# Side-chain replacements in a nanobody against alpha-ketoglutarate decarboxylase

The target, alpha-ketoglutarate decarboxylase from Flavobacteriales (possibly one domain of it): MKKFIFLFTLLTCSIIFSQESDTNFWENVQFGGSFGLGFGNNSTTIAIAPSAIYNFNPSFALGLGAGYQYAKRGDFKNNVFSSSLLSFYNPIPEVQISAEFEQLFVNRTLGNIKDNFSYPALYLGAAYRVGRNISIGFRYDVLFDENQSIYGSAISPVFRVFF

The starting nanobody: QVQLAETGGGLVQPGGARTLSCAASESNFRDYIMGWYRQAPGKPRELVAEILNKRVLGYGDSLKGRFTISRDNAANTVNLQMNNLAPEDTALYYCNAALAGVFGGKDYWGQGTQVTVSS

In silico complex, binder last:
Amino acid sequence: MKKFIFLFTLLTCSIIFSQESDTNFWENVQFGGSFGLGFGNNSTTIAIAPSAIYNFNPSFALGLGAGYQYAKRGDFKNNVFSSSLLSFYNPIPEVQISAEFEQLFVNRTLGNIKDNFSYPALYLGAAYRVGRNISIGFRYDVLFDENQSIYGSAISPVFRVFF
Amino acid sequence: QVQLAETGGGLVQPGGARTLSCAASESNFRDYIMGWYRQAPGKPRELVAEILNKRVLGYGDSLKGRFTISRDNAANTVNLQMNNLAPEDTALYYCNAALAGVFGGKDYWGQGTQVTVSS
């Protein structure tokens, strides 16, 4: 048996044995989501993203989300569905850092012309806690491509609430 | 496990003032969102005030600015200053602690202290 296989086996066993197998799982789950509004030159965006997160410890959570967005830029109308992977880290209780991977599925319309496409986004963000369950901040799409993105900017505000 | 002990309740005349205090038995007290709630007979429990570190997160809507929450992290206490008390403020007042976490987590509750405003 190679030392590499042994190390891999030890690592996987450690992960398995550290998992809780009782009702504790749902006690660490919170439901909520994010809400977004965007405004600009001939641009309006409304977004909602219901999500669930699992809290591993007081500072760190991972989650999944599904989103719907409506975006209008000039005469273009976009209906967007998305799925996302979420991660949150609060180095102190007031400050929240996030990383989010989102796959967007865009249905774009200009008059009678329709165009369907999909693209990934990877957001790095920072937010400030403004209530027990509420944070407000910004996120930056490190994969931003002006030719594909439904947003006019790589930076967007974000509002999150989880219960 | 957080243990919470409320003090300062009792009988108060209308227009009077009272300070409630809540002592917490937790070494990482600063990581908690501390709060006061109240429950009048026959009514649901309602938020009075919440505070994280030195920043007040909010007050209940019905308080008309008469109540002030404050926090002493060195003493592991949270206080509620109540002014211009009216009979409507008669309730069992509860201290609450919630681990701040990523988004407000599990709650812990005190036994409550009764405040009675005579009519």

Residues are numbered sequentially along each chain, without an antibody numbering scheme. All structures were computer models, and every effect on binding was predicted from them rather than measured.

The site comprised several target strands and the loops bearing Pro58, Pro93 and Arg132. The nanobody's CDR3 lay against the strands, with Val102 beside target Phe60 and Phe88, and Phe103 beside target Ile53 and Phe162. Target Arg132 formed salt bridges with binder Glu50 and Asp107. Each design was made from, and compared with, the best so far, called the incumbent.

1. With tyrosine in place of Ala100 in CDR3, computed binding went down sharply. The alanine's backbone had hydrogen-bonded to target Arg129. The variant could not be placed reliably on the target, so its contacts were unknown, but a large ring may not fit where the backbone approaches so closely. Ala100 stayed.

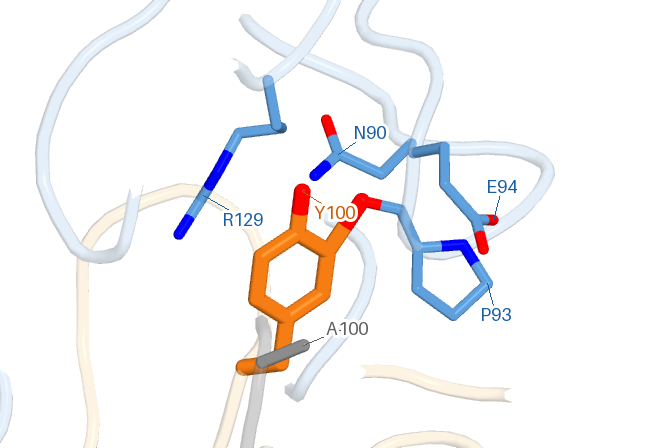
Tyrosine (orange) in place of binder Ala100 (gray), with target residues in blue, including Pro93, Glu94 and Arg129. Throughout, dashed lines are the polar contacts of just the one model drawn; some don't hold up in repeat predictions, and the text doesn't count them.

2. Glutamine in place of Ala98 and methionine in place of Phe103, both in CDR3, gave a design that ranked far lower. Ala98 had only grazed target Arg132, whereas Phe103 had rested against target Ile53, Gln96, Asn133, Arg160 and Phe162. No dependable model of the complex emerged. Losing the flat ring was a plausible cause, but the replacements could not be judged separately, and both were dropped.

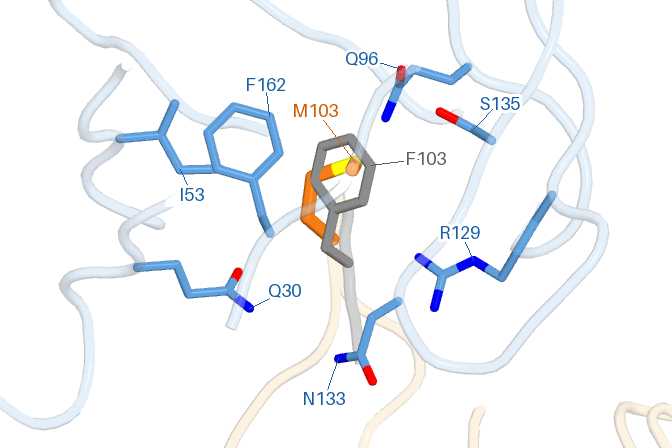
Methionine in place of binder Phe103, with target Ile53, Gln96, Asn133 and Phe162.

3. Glycine in place of Leu57 in CDR2 made the nanobody much less likely to bind, by the model. The leucine had made only marginal contact with target Val130, Gly131 and Arg132, too little to explain the result, and the variant's position was uncertain. Glycine may have loosened CDR2. The incumbent kept its leucine.

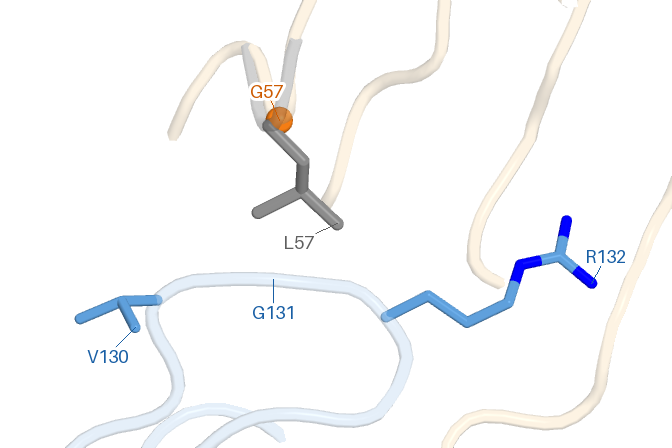
Glycine in place of binder Leu57, overlaid on the earlier complex beside target Val130, Gly131 and Arg132.

4. Phenylalanine in place of Ala98 left computed binding about level. The ring packed against target Arg132, which alanine had scarcely reached, and binder Phe103 gained contact with target Phe88. However, the backbone hydrogen bonds from binder Ala100 to target Arg129 and from binder Gly104 to target Gln30 disappeared. Gains and losses perhaps cancelled, and the incumbent stood.

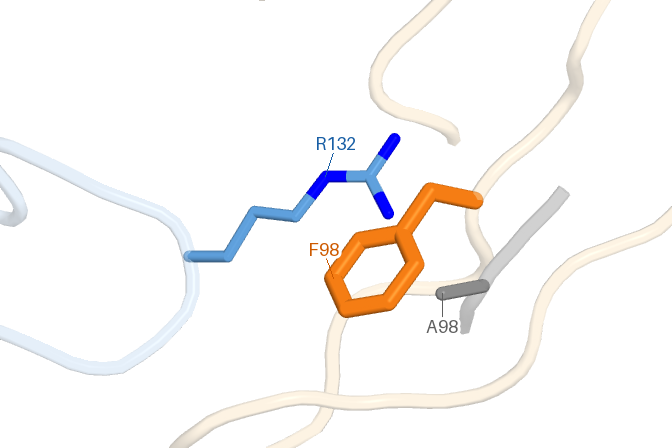
Phenylalanine in place of binder Ala98, beside target Arg132.

5. With tyrosine in place of Phe103, the modelled interface improved. The ring kept most of its neighbours, lost target Arg160, and added target Phe88, Ile134 and Ser135. The tyrosine also hydrogen-bonded to target Gln96 and Ser135. A hydroxyl on an aromatic ring seemed well suited to this partly greasy, partly polar pocket. This design became the incumbent.

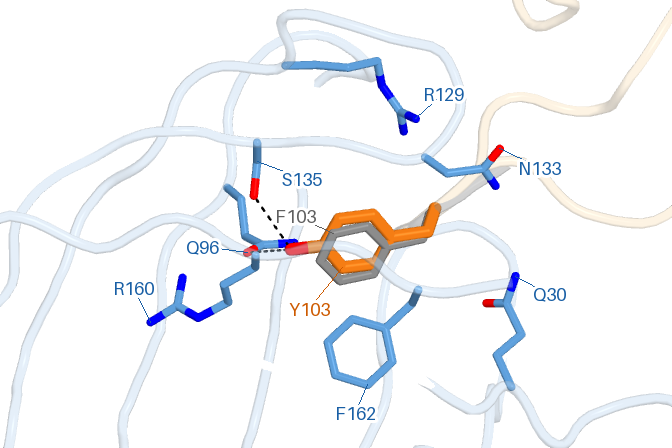
Tyrosine in place of binder Phe103, among target Gln96, Asn133, Ser135 and Phe162.

6. Arginine in place of Gly101 in CDR3 ranked far lower. It preserved the glycine's backbone hydrogen bond to target Arg129, added a hydrogen bond to target Asn28 and lay against target Asn55. Nearby, binder Ala100, Val102 and Gly104 lost contacts with target Arg129, Ser59 and Asn133, respectively. In this design the long side chain may have unsettled the loop, and it was not adopted.

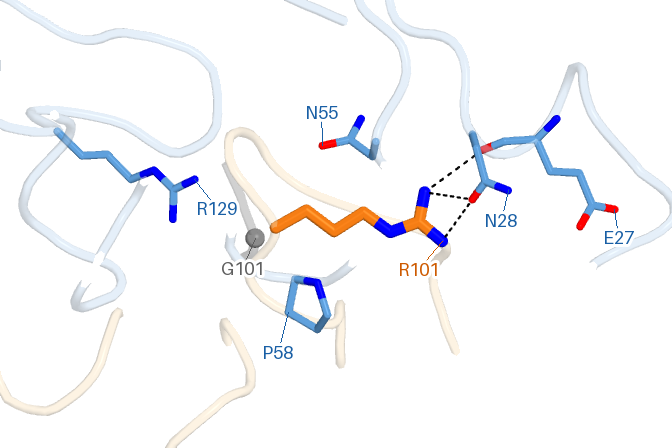
Arginine in place of binder Gly101, with target Asn28, Asn55 and Arg129.

7. Phenylalanine in place of Leu52 in CDR2, together with phenylalanine in place of Tyr103, sent computed binding steeply down. Leu52 had packed against target Pro93 and Glu94, and Tyr103 had hydrogen-bonded within its pocket. The variant found no convincing placement. Since the starting design had accommodated Phe103 and differed from this one only at position 52, crowding by the new CDR2 ring was the likelier cause. Neither replacement was kept.

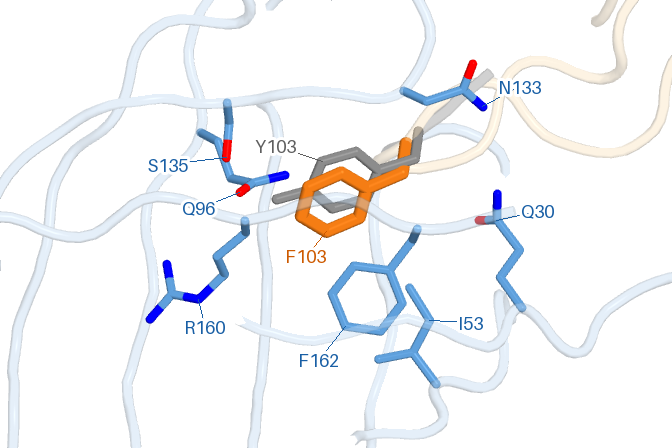
Phenylalanine in place of binder Tyr103, with target Gln96, Ser135 and Phe162.

8. Valine in place of Leu52 made the nanobody more likely to bind, by the model. The shorter side chain still touched target Pro93 but no longer Glu94, against which binder Asn53 now packed. Binder Ile33 gained contact with target Arg129, and framework Tyr37 hydrogen-bonded to target Arg132. Less bulk probably let the surrounding residues settle closer. The new incumbent carried Val52 and Tyr103.

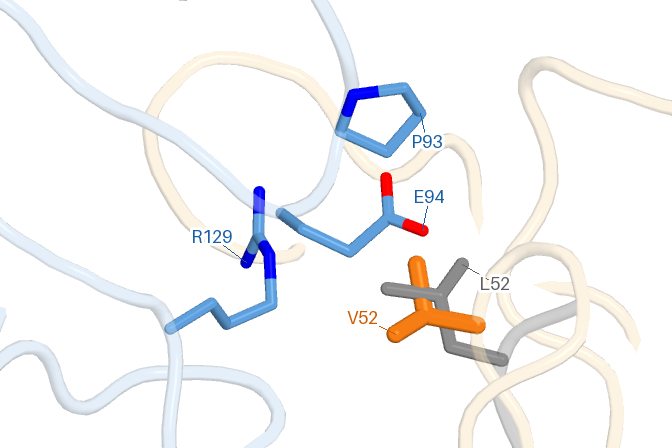
Valine in place of binder Leu52, beside target Pro93, Glu94 and Arg129.

9. The modelled interface deteriorated greatly with arginine in place of Gly104 in CDR3. The glycine had hydrogen-bonded to target Gln30, Asn133 and the backbone of Arg132. Arginine kept only the bond to Gln30 and pressed its positive charge close to that of target Arg132. Lost backbone bonds, perhaps compounded by repulsion, could account for the fall. Gly104 was retained.

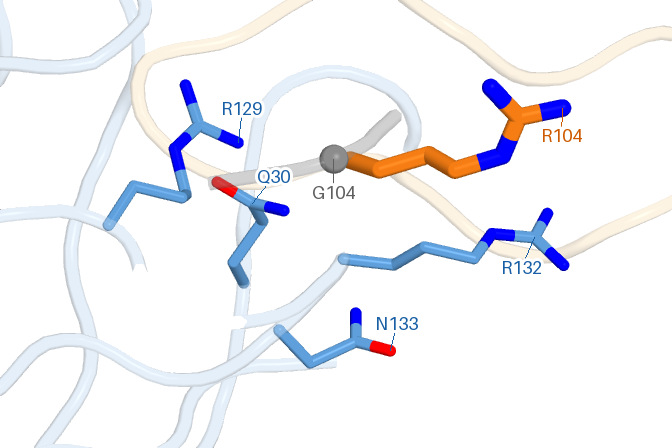
Arginine in place of binder Gly104, with target Gln30, Arg132 and Asn133.

10. A design with aspartate in place of Tyr103 ranked far below the incumbent. Aspartate still hydrogen-bonded to target Gln96 and touched Phe162, but lost the bond to Ser135 and most of the ring's packing, including that with Phe88 and Ile134. A short, charged side chain probably left the pocket underfilled and was costly to shield from water. Tyrosine stayed.

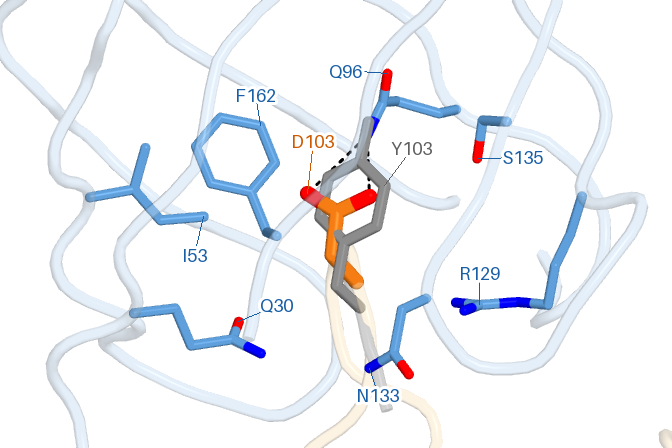
Aspartate in place of binder Tyr103, with target Gln96, Ser135 and Phe162.

11. With leucine in place of Ala98 and arginine in place of Gly101, computed binding went up. Leucine packed against target Arg132, which alanine had only brushed. Arginine again reached target Asn28 and Asn55, and now also hydrogen-bonded to the backbone of target Glu27. Binder Arg55 gained a salt bridge with target Glu94. Unlike design 6, this one had Val52 and Leu98, either of which might have helped accommodate the arginine. Neither new replacement could be credited alone from this comparison, and both entered the incumbent.

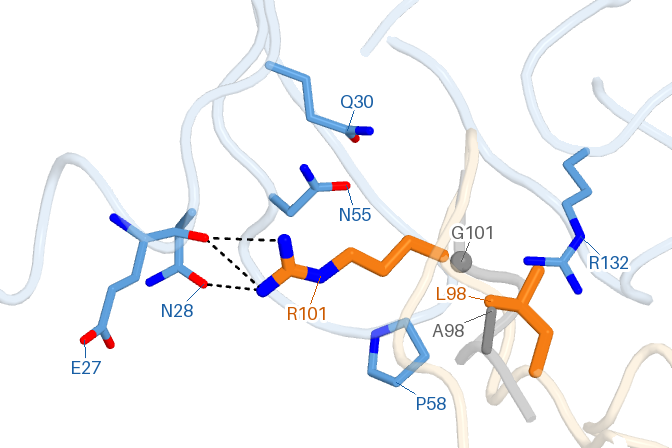
Leucine in place of binder Ala98 and arginine in place of Gly101, with target Glu27, Asn28, Asn55 and Arg132.

12. Alanine in place of Gly104 left the nanobody far less likely to bind, by the model. Alanine touched target Arg132 and hydrogen-bonded to target Gln30, but glycine's backbone bonds to Arg132 and Asn133 were gone. Because even an uncharged methyl group had this effect, the position seemed to need glycine's small size or backbone freedom. The replacement was discarded.

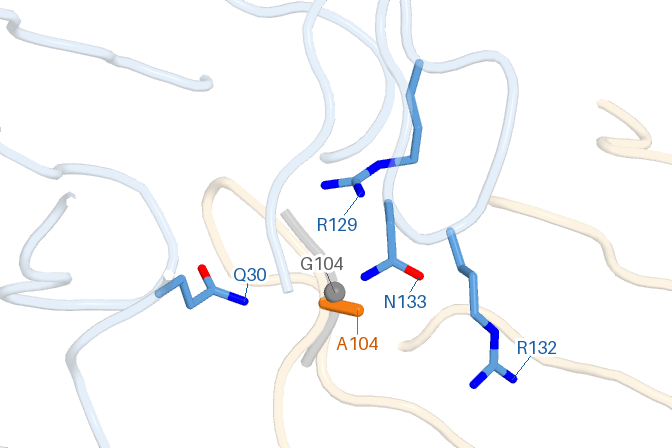
Alanine in place of binder Gly104, with target Gln30, Arg132 and Asn133.

13. Proline in place of Val102 and phenylalanine in place of Tyr103 produced a CDR3 variant that ranked about the same. Proline kept most of valine's packing, including that with target Phe60 and Phe88, but lost backbone hydrogen bonds to target Pro58 and Asn90 while gaining one to Gln96. Phenylalanine occupied the pocket without tyrosine's bonds to target Gln96 and Ser135. Proline's rigidity might have offset these losses, though it was not tested alone. The incumbent was unchanged.

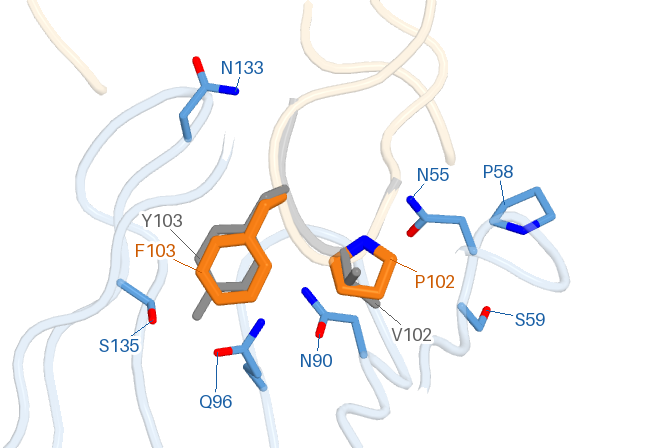
Proline in place of binder Val102 and phenylalanine in place of Tyr103, with target Pro58, Asn90, Gln96 and Ser135.

14. Computed binding went down heavily with lysine in place of Gly104. Lysine reached target Gln30 and Phe163, but like arginine and alanine it gave up the backbone hydrogen bonds to target Arg132 and Asn133. That shared loss suggested that new side-chain contacts could not make up for a displaced backbone. Glycine remained.

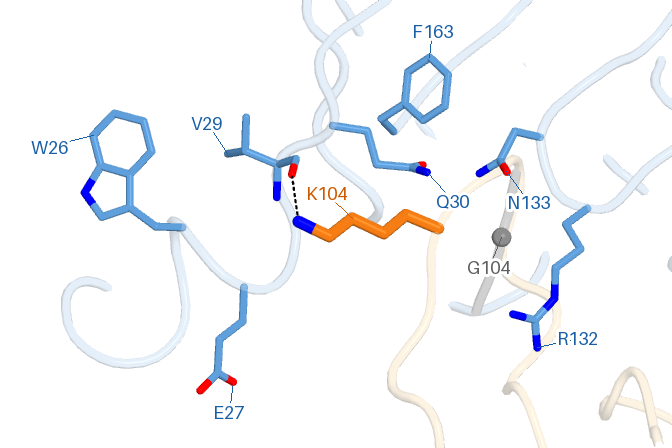
Lysine in place of binder Gly104, with target Gln30, Arg132, Asn133 and Phe163.

15. With glycine back in place of Arg101, the modelled interface deteriorated. The backbone bond to target Arg129 survived, but the contacts with target Glu27, Asn28 and Asn55 vanished, as did the salt bridge between binder Arg55 and target Glu94. This comparison isolated the arginine, which helped alongside Val52 and Leu98 although it had hurt in design 6. It was kept.

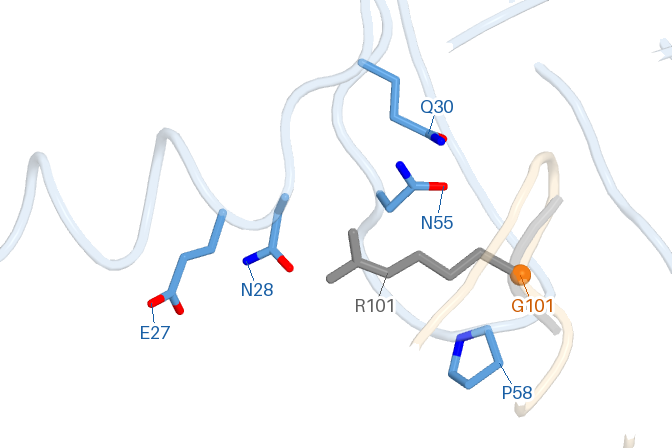
Glycine in place of binder Arg101, with target Glu27, Asn28 and Asn55.

The best overall was design 11, carrying Val52, Leu98, Arg101 and Tyr103. It ranked far higher than the starting nanobody, and its interface was predicted with confidence.

Its sequence: QVQLAETGGGLVQPGGARTLSCAASESNFRDYIMGWYRQAPGKPRELVAEIVNKRVLGYGDSLKGRFTISRDNAANTVNLQMNNLAPEDTALYYCNALLARVYGGKDYWGQGTQVTVSS

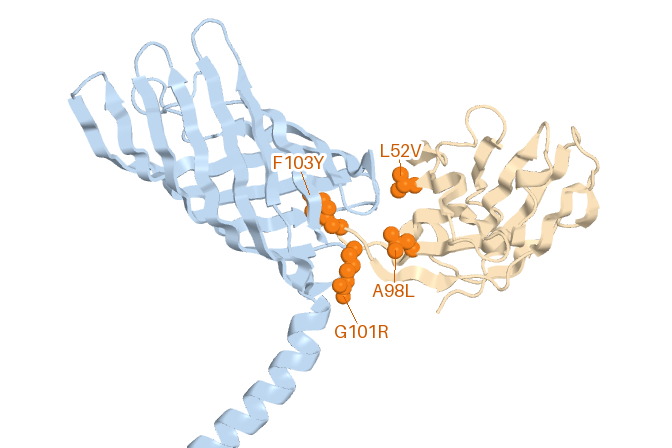
The whole final complex, with the target pale blue, the binder pale orange and the side chains that differ from the start as orange spheres.

For this target, the predictions favored an interface carried mainly by binder positions 101 to 104. Position 103 called for an aromatic ring near target Phe88 and Phe162, preferably tyrosine to bond with Gln96 and Ser135. Position 102 suited a compact nonpolar residue against target Phe60 and Phe88, and position 104 needed glycine for backbone bonds to target Arg132 and Asn133. Arginine at 101 usefully reached target Glu27 and Asn28, but was favored only in the design that also had Val52 and Leu98.

Around this core, the models favored a small branched residue at 52 against target Pro93, and accepted leucine at 98 against target Arg132. Binder Glu50 and Asp107 paired with that arginine, though neither was varied. The predictions argued against any of the side chains tried at 104, aspartate at 103, tyrosine at 100, glycine at 57 and, probably, a bulky ring at 52.